Substitutions in a nanobody against an Hpt domain protein

The target is an Hpt domain-containing protein from Planctomycetota: MIRLKNMDSVQPIYSQLACDPEIADIVDMFVSEIPGRVEKMLRQLNEKNWDELQRTAHQLKGSAGSYGFEPLSPSAHRVEQAIRNGEPEETIRQCVVELIDLCGQVRCGRPE

The starting nanobody, numbered sequentially rather than by an antibody scheme, is: QVQLVETGGGLVQPGGSLKLSCAASGSSGSMRLAGWYRQAPGKQRELVATMAGVWGFTSEDSVKGRFTISRDNAKNTVYLQMNSLKPEDTAVYYCNADLAGSNYPDYWGQGTQVTVSS

Predicted complex (target, then binder):
């Protein structure tokens, strides 16, 4: 798994809770798990495993919110809704790509 | 009118390297989701590597550490670097991509043959 170098102009997303030393380790763990979650969603998308993809998006929505990465939650919710509503595969794919792009912006630490 | 064109295939000895390219022709949007697939004779097509946003993944343990996906946004091109090639990597390699602004769900290339043989 690698981060592609040619992605331009990515604006970072930091945790709203980054200043809390009691949560910093959990925030770091969440950020470190992002690559695995993205890979999982891509496999589920490619296999058209909609039930599991919906569950993965739901879990990410909740954990992102809990660890102060609120910008991910609406995007994860759109994936859930597209699947729940029986939207076309292209719509589900577009929602997943949007969520994955935001996941690529997630960073440890604090804005400065 | 948009086409995906794979290049870089060929005959190589075991242990050798090849770099496959997949370029979108015409006035097309950027590749947002792209993948490399392979199909050996008598087998089903299988995903080898995928790219989404800033992320690149290889899909099979058998290629882990030997194959790397990359991209060049300026050329709207995705690459598959294949190292330490083995006879079992022999297959037709296909590129599949989702292009921004397209009304079609995805595009496929015609494939490029990779043959690893003594």
């Amino acid at each position: 798994m690698i981060r592609l170098k040619n992605m331009d102009s990515v604006q970072p997303i930091y945790s709203q809770l980054a200043c809390d030393p009691e949560i910093a380790d959990i925030v770091d763990m969440f950020v470190s798990e992002i690559p695995g979650r993205v890979e999982k969603m891509l496999r589920q998308l490619n296999e058209k495993n909609w039930d599991e993809l919906q569950r993965t998006a739901h879990q990410l929505k909740g954990s992102a919110g809990s660890y102060g990465f609120e910008p991910l939650s609406p995007s994860a919710h759109r994936v859930e809704q597209a699947i729940r509503n029986g939207e076309p595969e292209e719509t589900i794919r577009q929602c997943v790509v949007e969520l994955i792009d935001l996941c690529g912006q997630v960073r440890c630490g604090r804005p400065e | 009118q948009v086409q995906l064109v794979e290049t870089g295939g060929g005959l190589v000895q075991p242990g050798g390297s090849l770099k496959l390219s997949c370029a979108a022709s015409g006035s097309s949007g950027s590749m947002r989701l792209a993948g490399w697939y392979r199909q050996a004779p008598g087998k089903q097509r299988e995903l080898v590597a995928t790219m989404a946003g800033v992320w690149g993944f290889t899909s099979e343990d058998s290629v882990k550490g030997r194959f790397t996906i990359s991209r060049d946004n300026a050329k709207n091109t995705v690459y598959l670097q294949m190292n330490s090639l083995k006879p079992e990597d022999t297959a037709v390699y296909y590129c599949n991509a989702d292009l921004a602004g397209s009304n079609y769900p995805d595009y496929w290339g015609q494939g490029t043959q990779v043959t690893v043989s003594s």

Every structure and binding outcome here comes from computation, and none has been measured.

The first design makes W55D in the binder's CDR2. Trp55 packs against the target's Met1, Ile34, Pro35, Val38, Ile100, Cys103 and Gly104, and hydrogen-bonds to the Ile100 backbone. Predicted binding deteriorates sharply relative to the starting design, which remains the current lead. The variant has no reliable pose, probably because a small, charged side chain is a poor filling for this largely hydrophobic patch.

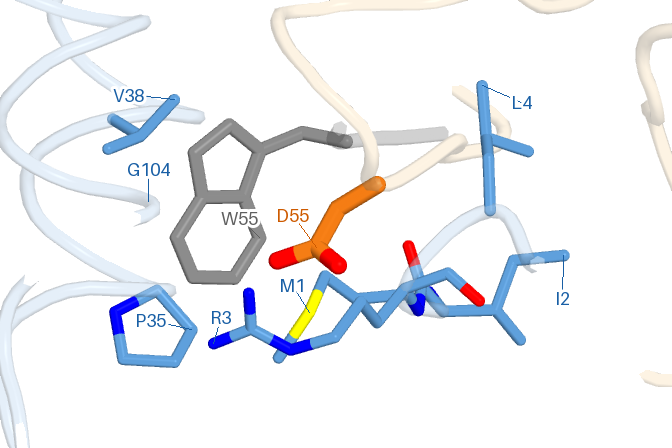
W55D near target Met1, Pro35, Val38 and Gly104, with the variant laid onto the earlier pose, the old side chain gray, the new one orange and target residues blue. Dashes in these pictures mark polar contacts in a single prediction; the text follows the consensus of the predictions, so the two can differ.

D98A changes a CDR3 aspartate that lies against the target's Arg93. With this substitution, the binder likely ranks below the current lead. The model cannot place it with confidence, which suggests that a polar partner for the arginine is useful here.

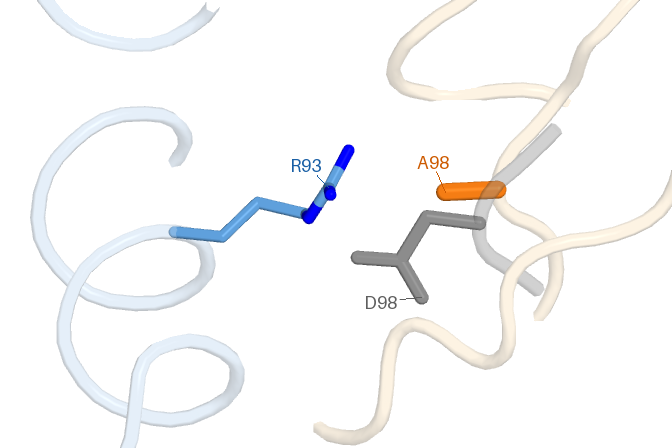
D98A beside target Arg93.

V54I enlarges a CDR2 valine that touches the target's Arg3 and shares a backbone hydrogen bond with Leu4. The binder's hold is predicted to stay about the same, so valine stays. Isoleucine meets target Met7 and Gly104 instead, apparently an even trade.

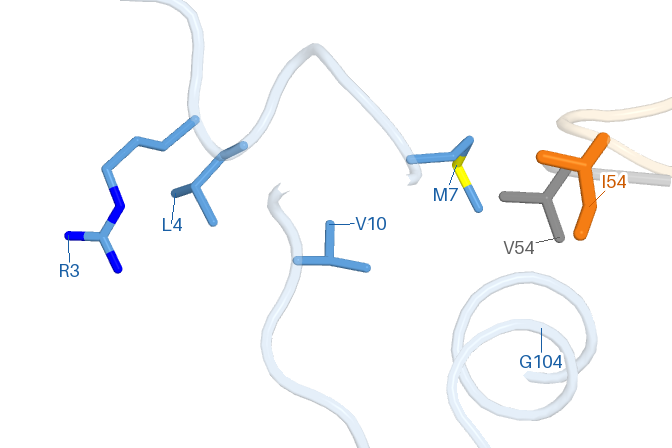
V54I with target Arg3, Leu4, Met7 and Gly104.

W55F puts a smaller aromatic ring on the hydrophobic patch that Trp55 covers. Predicted binding improves, and this becomes the current lead. Phe55 loses target Met1 and the hydrogen bond but keeps the other contacts, while the binder's Phe57 gains target Pro35. The hydrogen bond seems dispensable, and the compact ring may sit more comfortably between the helices.

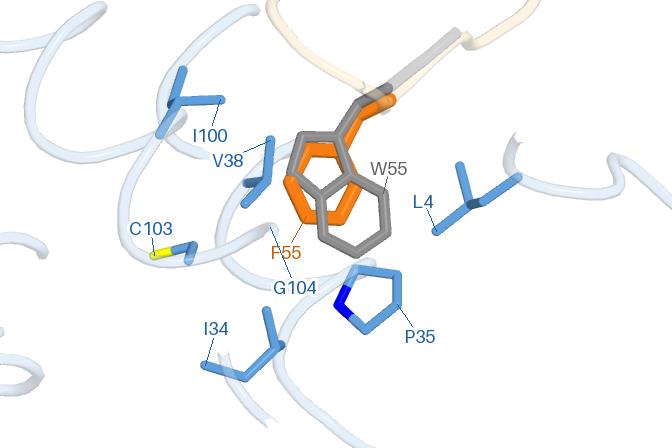
W55F among target Ile34, Pro35, Val38, Ile100, Cys103 and Gly104.

F55M replaces that ring, packed against target Ile34, Pro35, Val38, Ile100, Cys103 and Gly104, with a flexible chain. The binder likely ranks far below the current lead, and no dependable pose emerges. Methionine is hydrophobic too, so I suspect the patch needs the broad, rigid face of a ring.

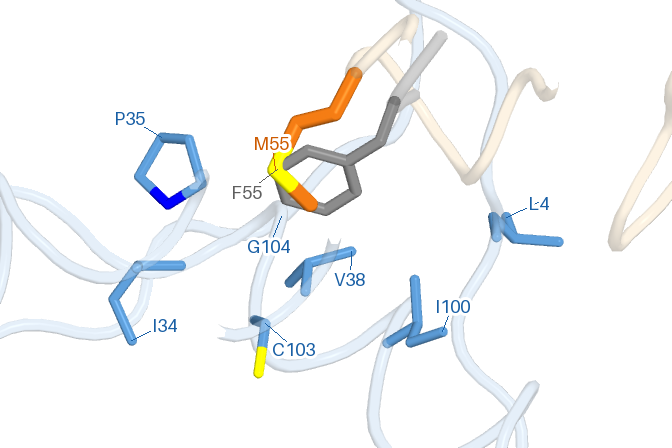
F55M with target Ile34, Pro35, Val38 and Ile100.

D106E lengthens a CDR3 aspartate that has no persistent target contact. The modelled hold on the target is about unchanged, and the substitution is not adopted here. Glu106 only grazes target Arg93, presumably too lightly to matter.

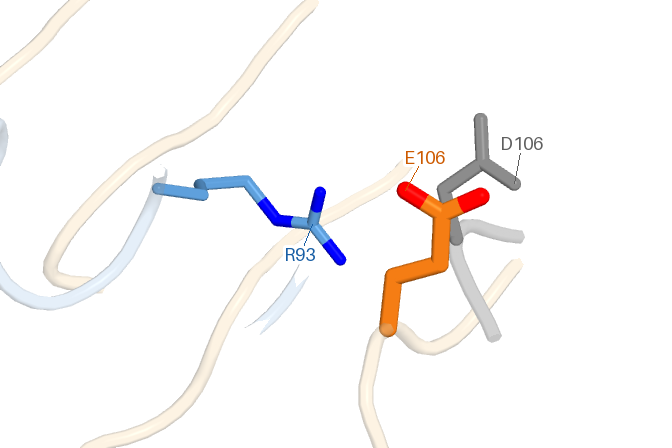
D106E near target Arg93.

F55L puts a branched aliphatic side chain where Phe55 covers the patch around target Val38 and Ile100. Predicted binding falls steeply, and the pose becomes uncertain. Both aromatic residues are accommodated at this position while aspartate, methionine and leucine are not, which points to shape as well as hydrophobicity.

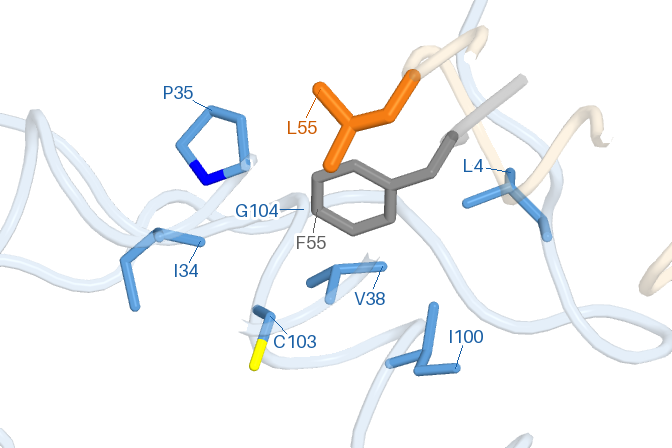
F55L with target Ile34, Pro35, Val38 and Ile100.

S28T adds a methyl group to a CDR1 serine that makes no steady contact. The binder likely ranks alongside the current lead, which stands. The pose shifts and the binder's Val54 picks up target Leu4, but Thr28 itself stays uninvolved.

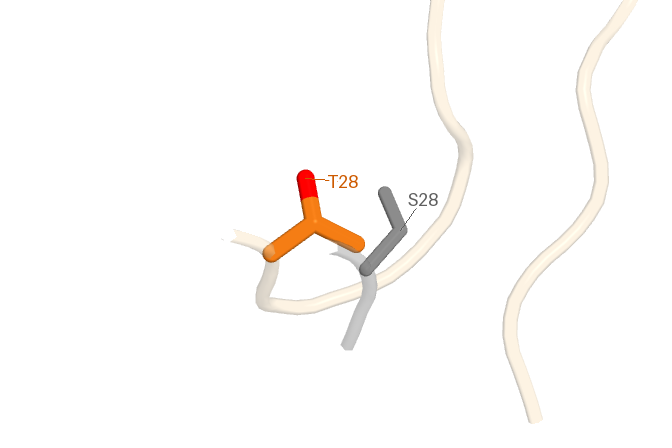
S28T, with no target residue close enough to be drawn.

A52W introduces a large side chain in CDR2, where Ala52 rests on target Leu42 and Ile100. The hold is expected to loosen greatly, and no trustworthy pose is found. If a methyl group already reaches the target here, there is probably no room for an indole.

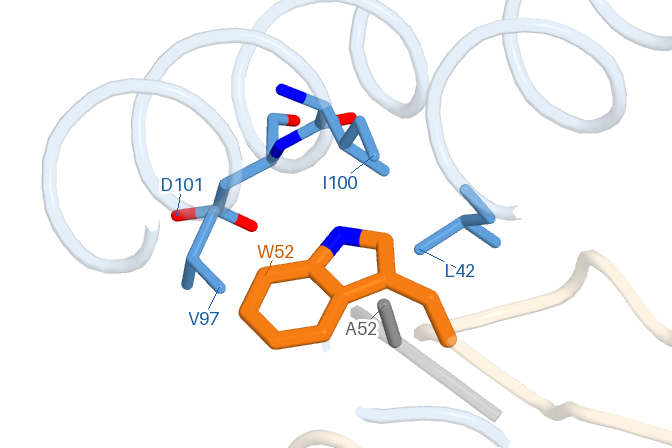
A52W with target Leu42, Val97, Ile100 and Asp101.

R32N+F57I+N103G alters all three CDRs. Arg32 packs on target Val97, Phe57 covers Pro35, Val38, Glu39 and Leu42, and Asn103 brushes Glu90. Predicted binding is far weaker than for the current lead, with no settled pose. Losing the Phe57 ring is a plausible cause, but this design cannot separate the three substitutions.

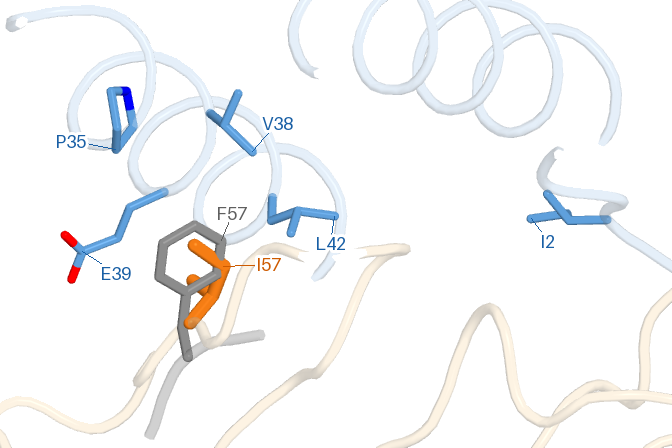
F57I, one of the three substitutions, with target Pro35, Val38, Glu39 and Leu42.

In S30R+D98N+D106E, Ser30 of CDR1 and Asp106 have no steady contacts to give up, while Asp98 forms a salt bridge with target Arg93 in the current lead. The binder likely ranks higher with this combination, and all three substitutions are carried forward. Glu106 now makes the salt bridge, Asn98 only skims Arg93, and Arg30 has no steady partner. The binder's Tyr104 also settles onto target Arg93, Gln94 and Val97. Since D106E alone made little difference, moving the charge from position 98 to 106 may be what helps, though no single substitution can be credited.

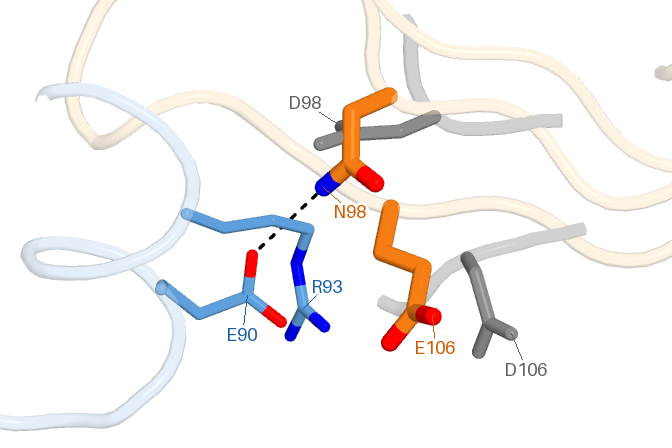
D98N and D106E with target Glu90 and Arg93.

R32V shortens a CDR1 arginine that packs on target Val97 and now forms a salt bridge with Asp101. The predicted hold tightens, giving a new current lead. The pose shifts, Val32 packs on both of those residues, and the binder's Arg30 takes over the salt bridge. Binder Leu33 moves from target Arg93 to Leu42, Asn73 reaches Met7, and Ala52 loses its contacts. A compact hydrophobic residue probably suits Val97, particularly with another arginine available to pair with Asp101.

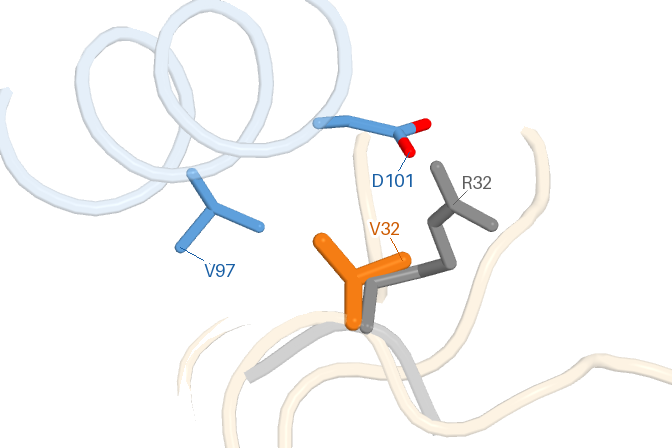
R32V with target Val97 and Asp101, the old binder laid onto the new pose.

N96D adds a charge where CDR3 Asn96 hydrogen-bonds to target Arg93. Predicted binding holds steady, and asparagine is retained. Asp96 forms a salt bridge with the arginine, while binder Asn73 loses target Met7. With Glu106 nearby, a second negative charge may offer little beyond the neutral hydrogen bond.

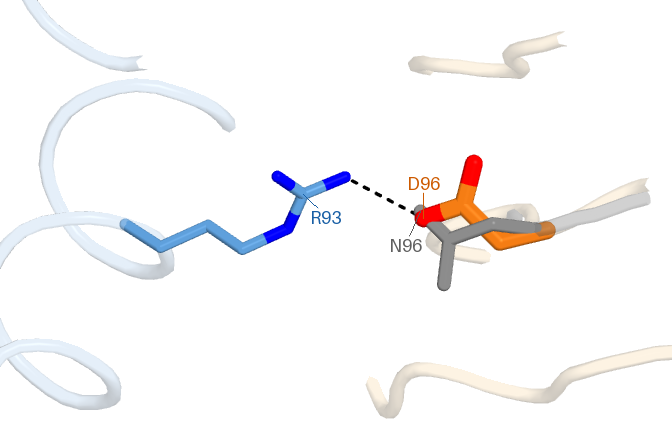
N96D beside target Arg93.

T50L+N98Q+N103P changes three contacting residues. Thr50 in CDR2 touches target Leu42, Asn98 hydrogen-bonds to Arg93 and packs on Val97, and the Asn103 backbone hydrogen-bonds to Gln94. The binder likely ranks below the current lead. Leu50 keeps Leu42, Gln98 keeps the hydrogen bond but leaves Val97, and Pro103 meets Glu90 in place of the bond to Gln94. In the shifted pose, binder Tyr37 and Ala52 regain contacts, while Val32, Leu33 and Phe57 lose target Asp101, Leu42 and Val38, respectively. The losses may outweigh the gains, but they cannot be pinned on one substitution.

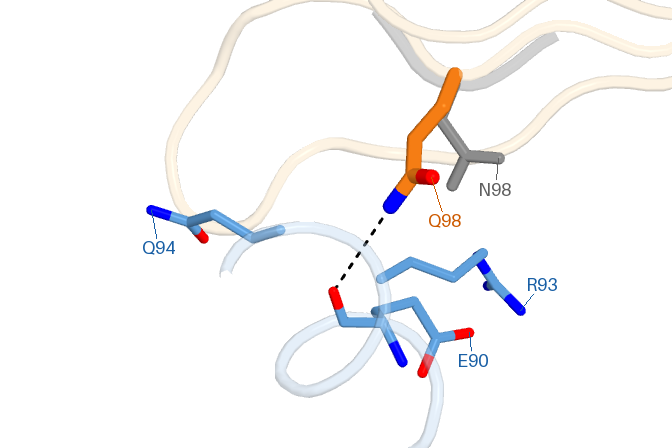
N98Q, one of the three substitutions, with target Glu90, Arg93 and Gln94, the old binder laid onto the new pose.

V54P changes a CDR2 valine that by now has no steady target contact. The hold is predicted to tighten, and this becomes the current lead. Pro54 and Phe55 both pack on target Gly104 and Phe57 regains Pro35, although binder Leu47, Thr50 and Asn73 lose contacts. Isoleucine also reached Gly104, in an earlier background and without benefit, so proline may help mainly by stiffening the loop that presents the two phenylalanines.

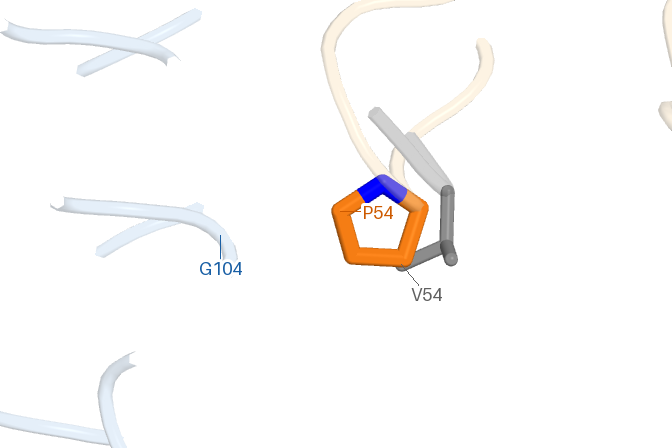
V54P beside target Gly104.

N96F puts an aromatic ring in place of the amide that hydrogen-bonds to target Arg93. Predicted binding deteriorates relative to the current lead. Phe96 finds no lasting contact, and binder Asn98 loses its own bond to Arg93. Asparagine and aspartate can both accept a hydrogen bond, which is probably what this position needs.

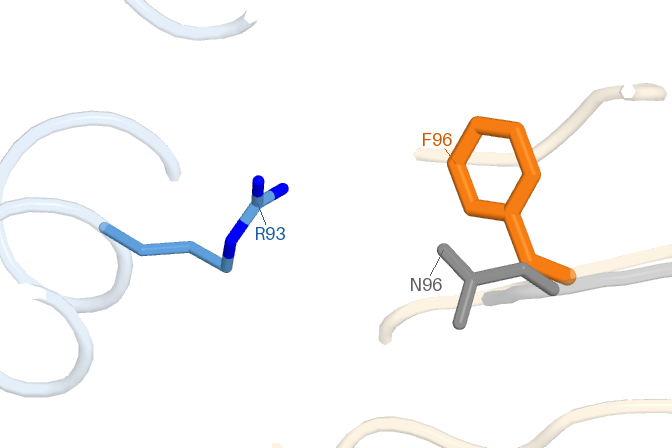
N96F near target Arg93.

F57V shrinks the CDR2 ring that spans target Pro35, Val38, Glu39 and Leu42. With valine there, the binder likely ranks below the current lead. Val57 only just reaches Glu39, and a regained contact between binder Leu47 and target Asn46 apparently does not compensate. Valine seems too short to cover this stretch of helix.

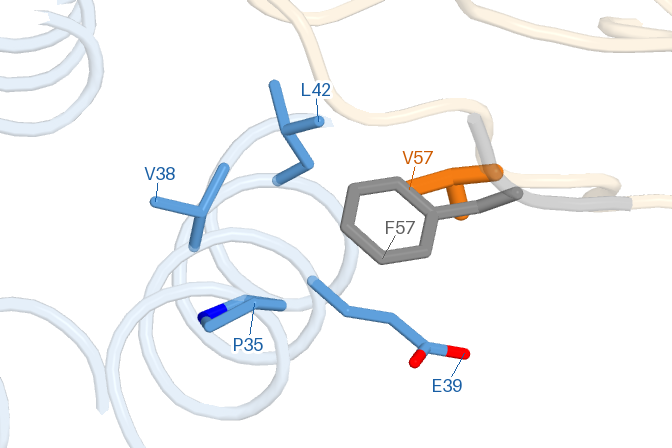
F57V with target Pro35, Val38, Glu39 and Leu42.

The best design overall carries S30R+R32V+V54P+W55F+D98N+D106E. It has a confidently modelled interface and is predicted to bind far better than the starting nanobody.

Its sequence is: QVQLVETGGGLVQPGGSLKLSCAASGSSGRMVLAGWYRQAPGKQRELVATMAGPFGFTSEDSVKGRFTISRDNAKNTVYLQMNSLKPEDTAVYYCNANLAGSNYPEYWGQGTQVTVSS

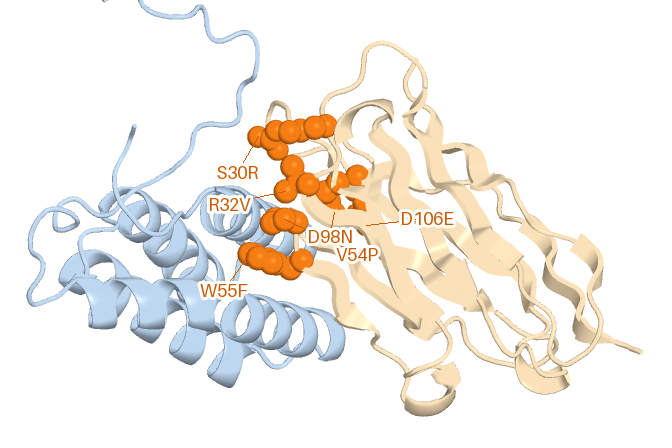
The final complex, with the target pale blue, the binder pale orange and the side chains that differ from the start as orange spheres.

Against this target, the predictions favor two aromatic rings in the binder's CDR2: Phe55 on target Ile34, Pro35, Val38 and Gly104, and Phe57 extending along that helix to Glu39 and Leu42. They are best supported by proline at binder position 54 and a small residue at 52, against target Ile100. Target Val97 is covered by the binder's Val32, Leu33 and Tyr104, and target Asp101 pairs with Arg30 and the Tyr104 hydroxyl. Target Arg93 appears to want polar partners, supplied by binder Asn96, Asn98 and Glu106, while the Asn103 backbone holds target Gln94. The predictions argue against non-aromatic side chains at binder positions 55 and 57, a bulky one at 52, and nonpolar ones at 96 or 98.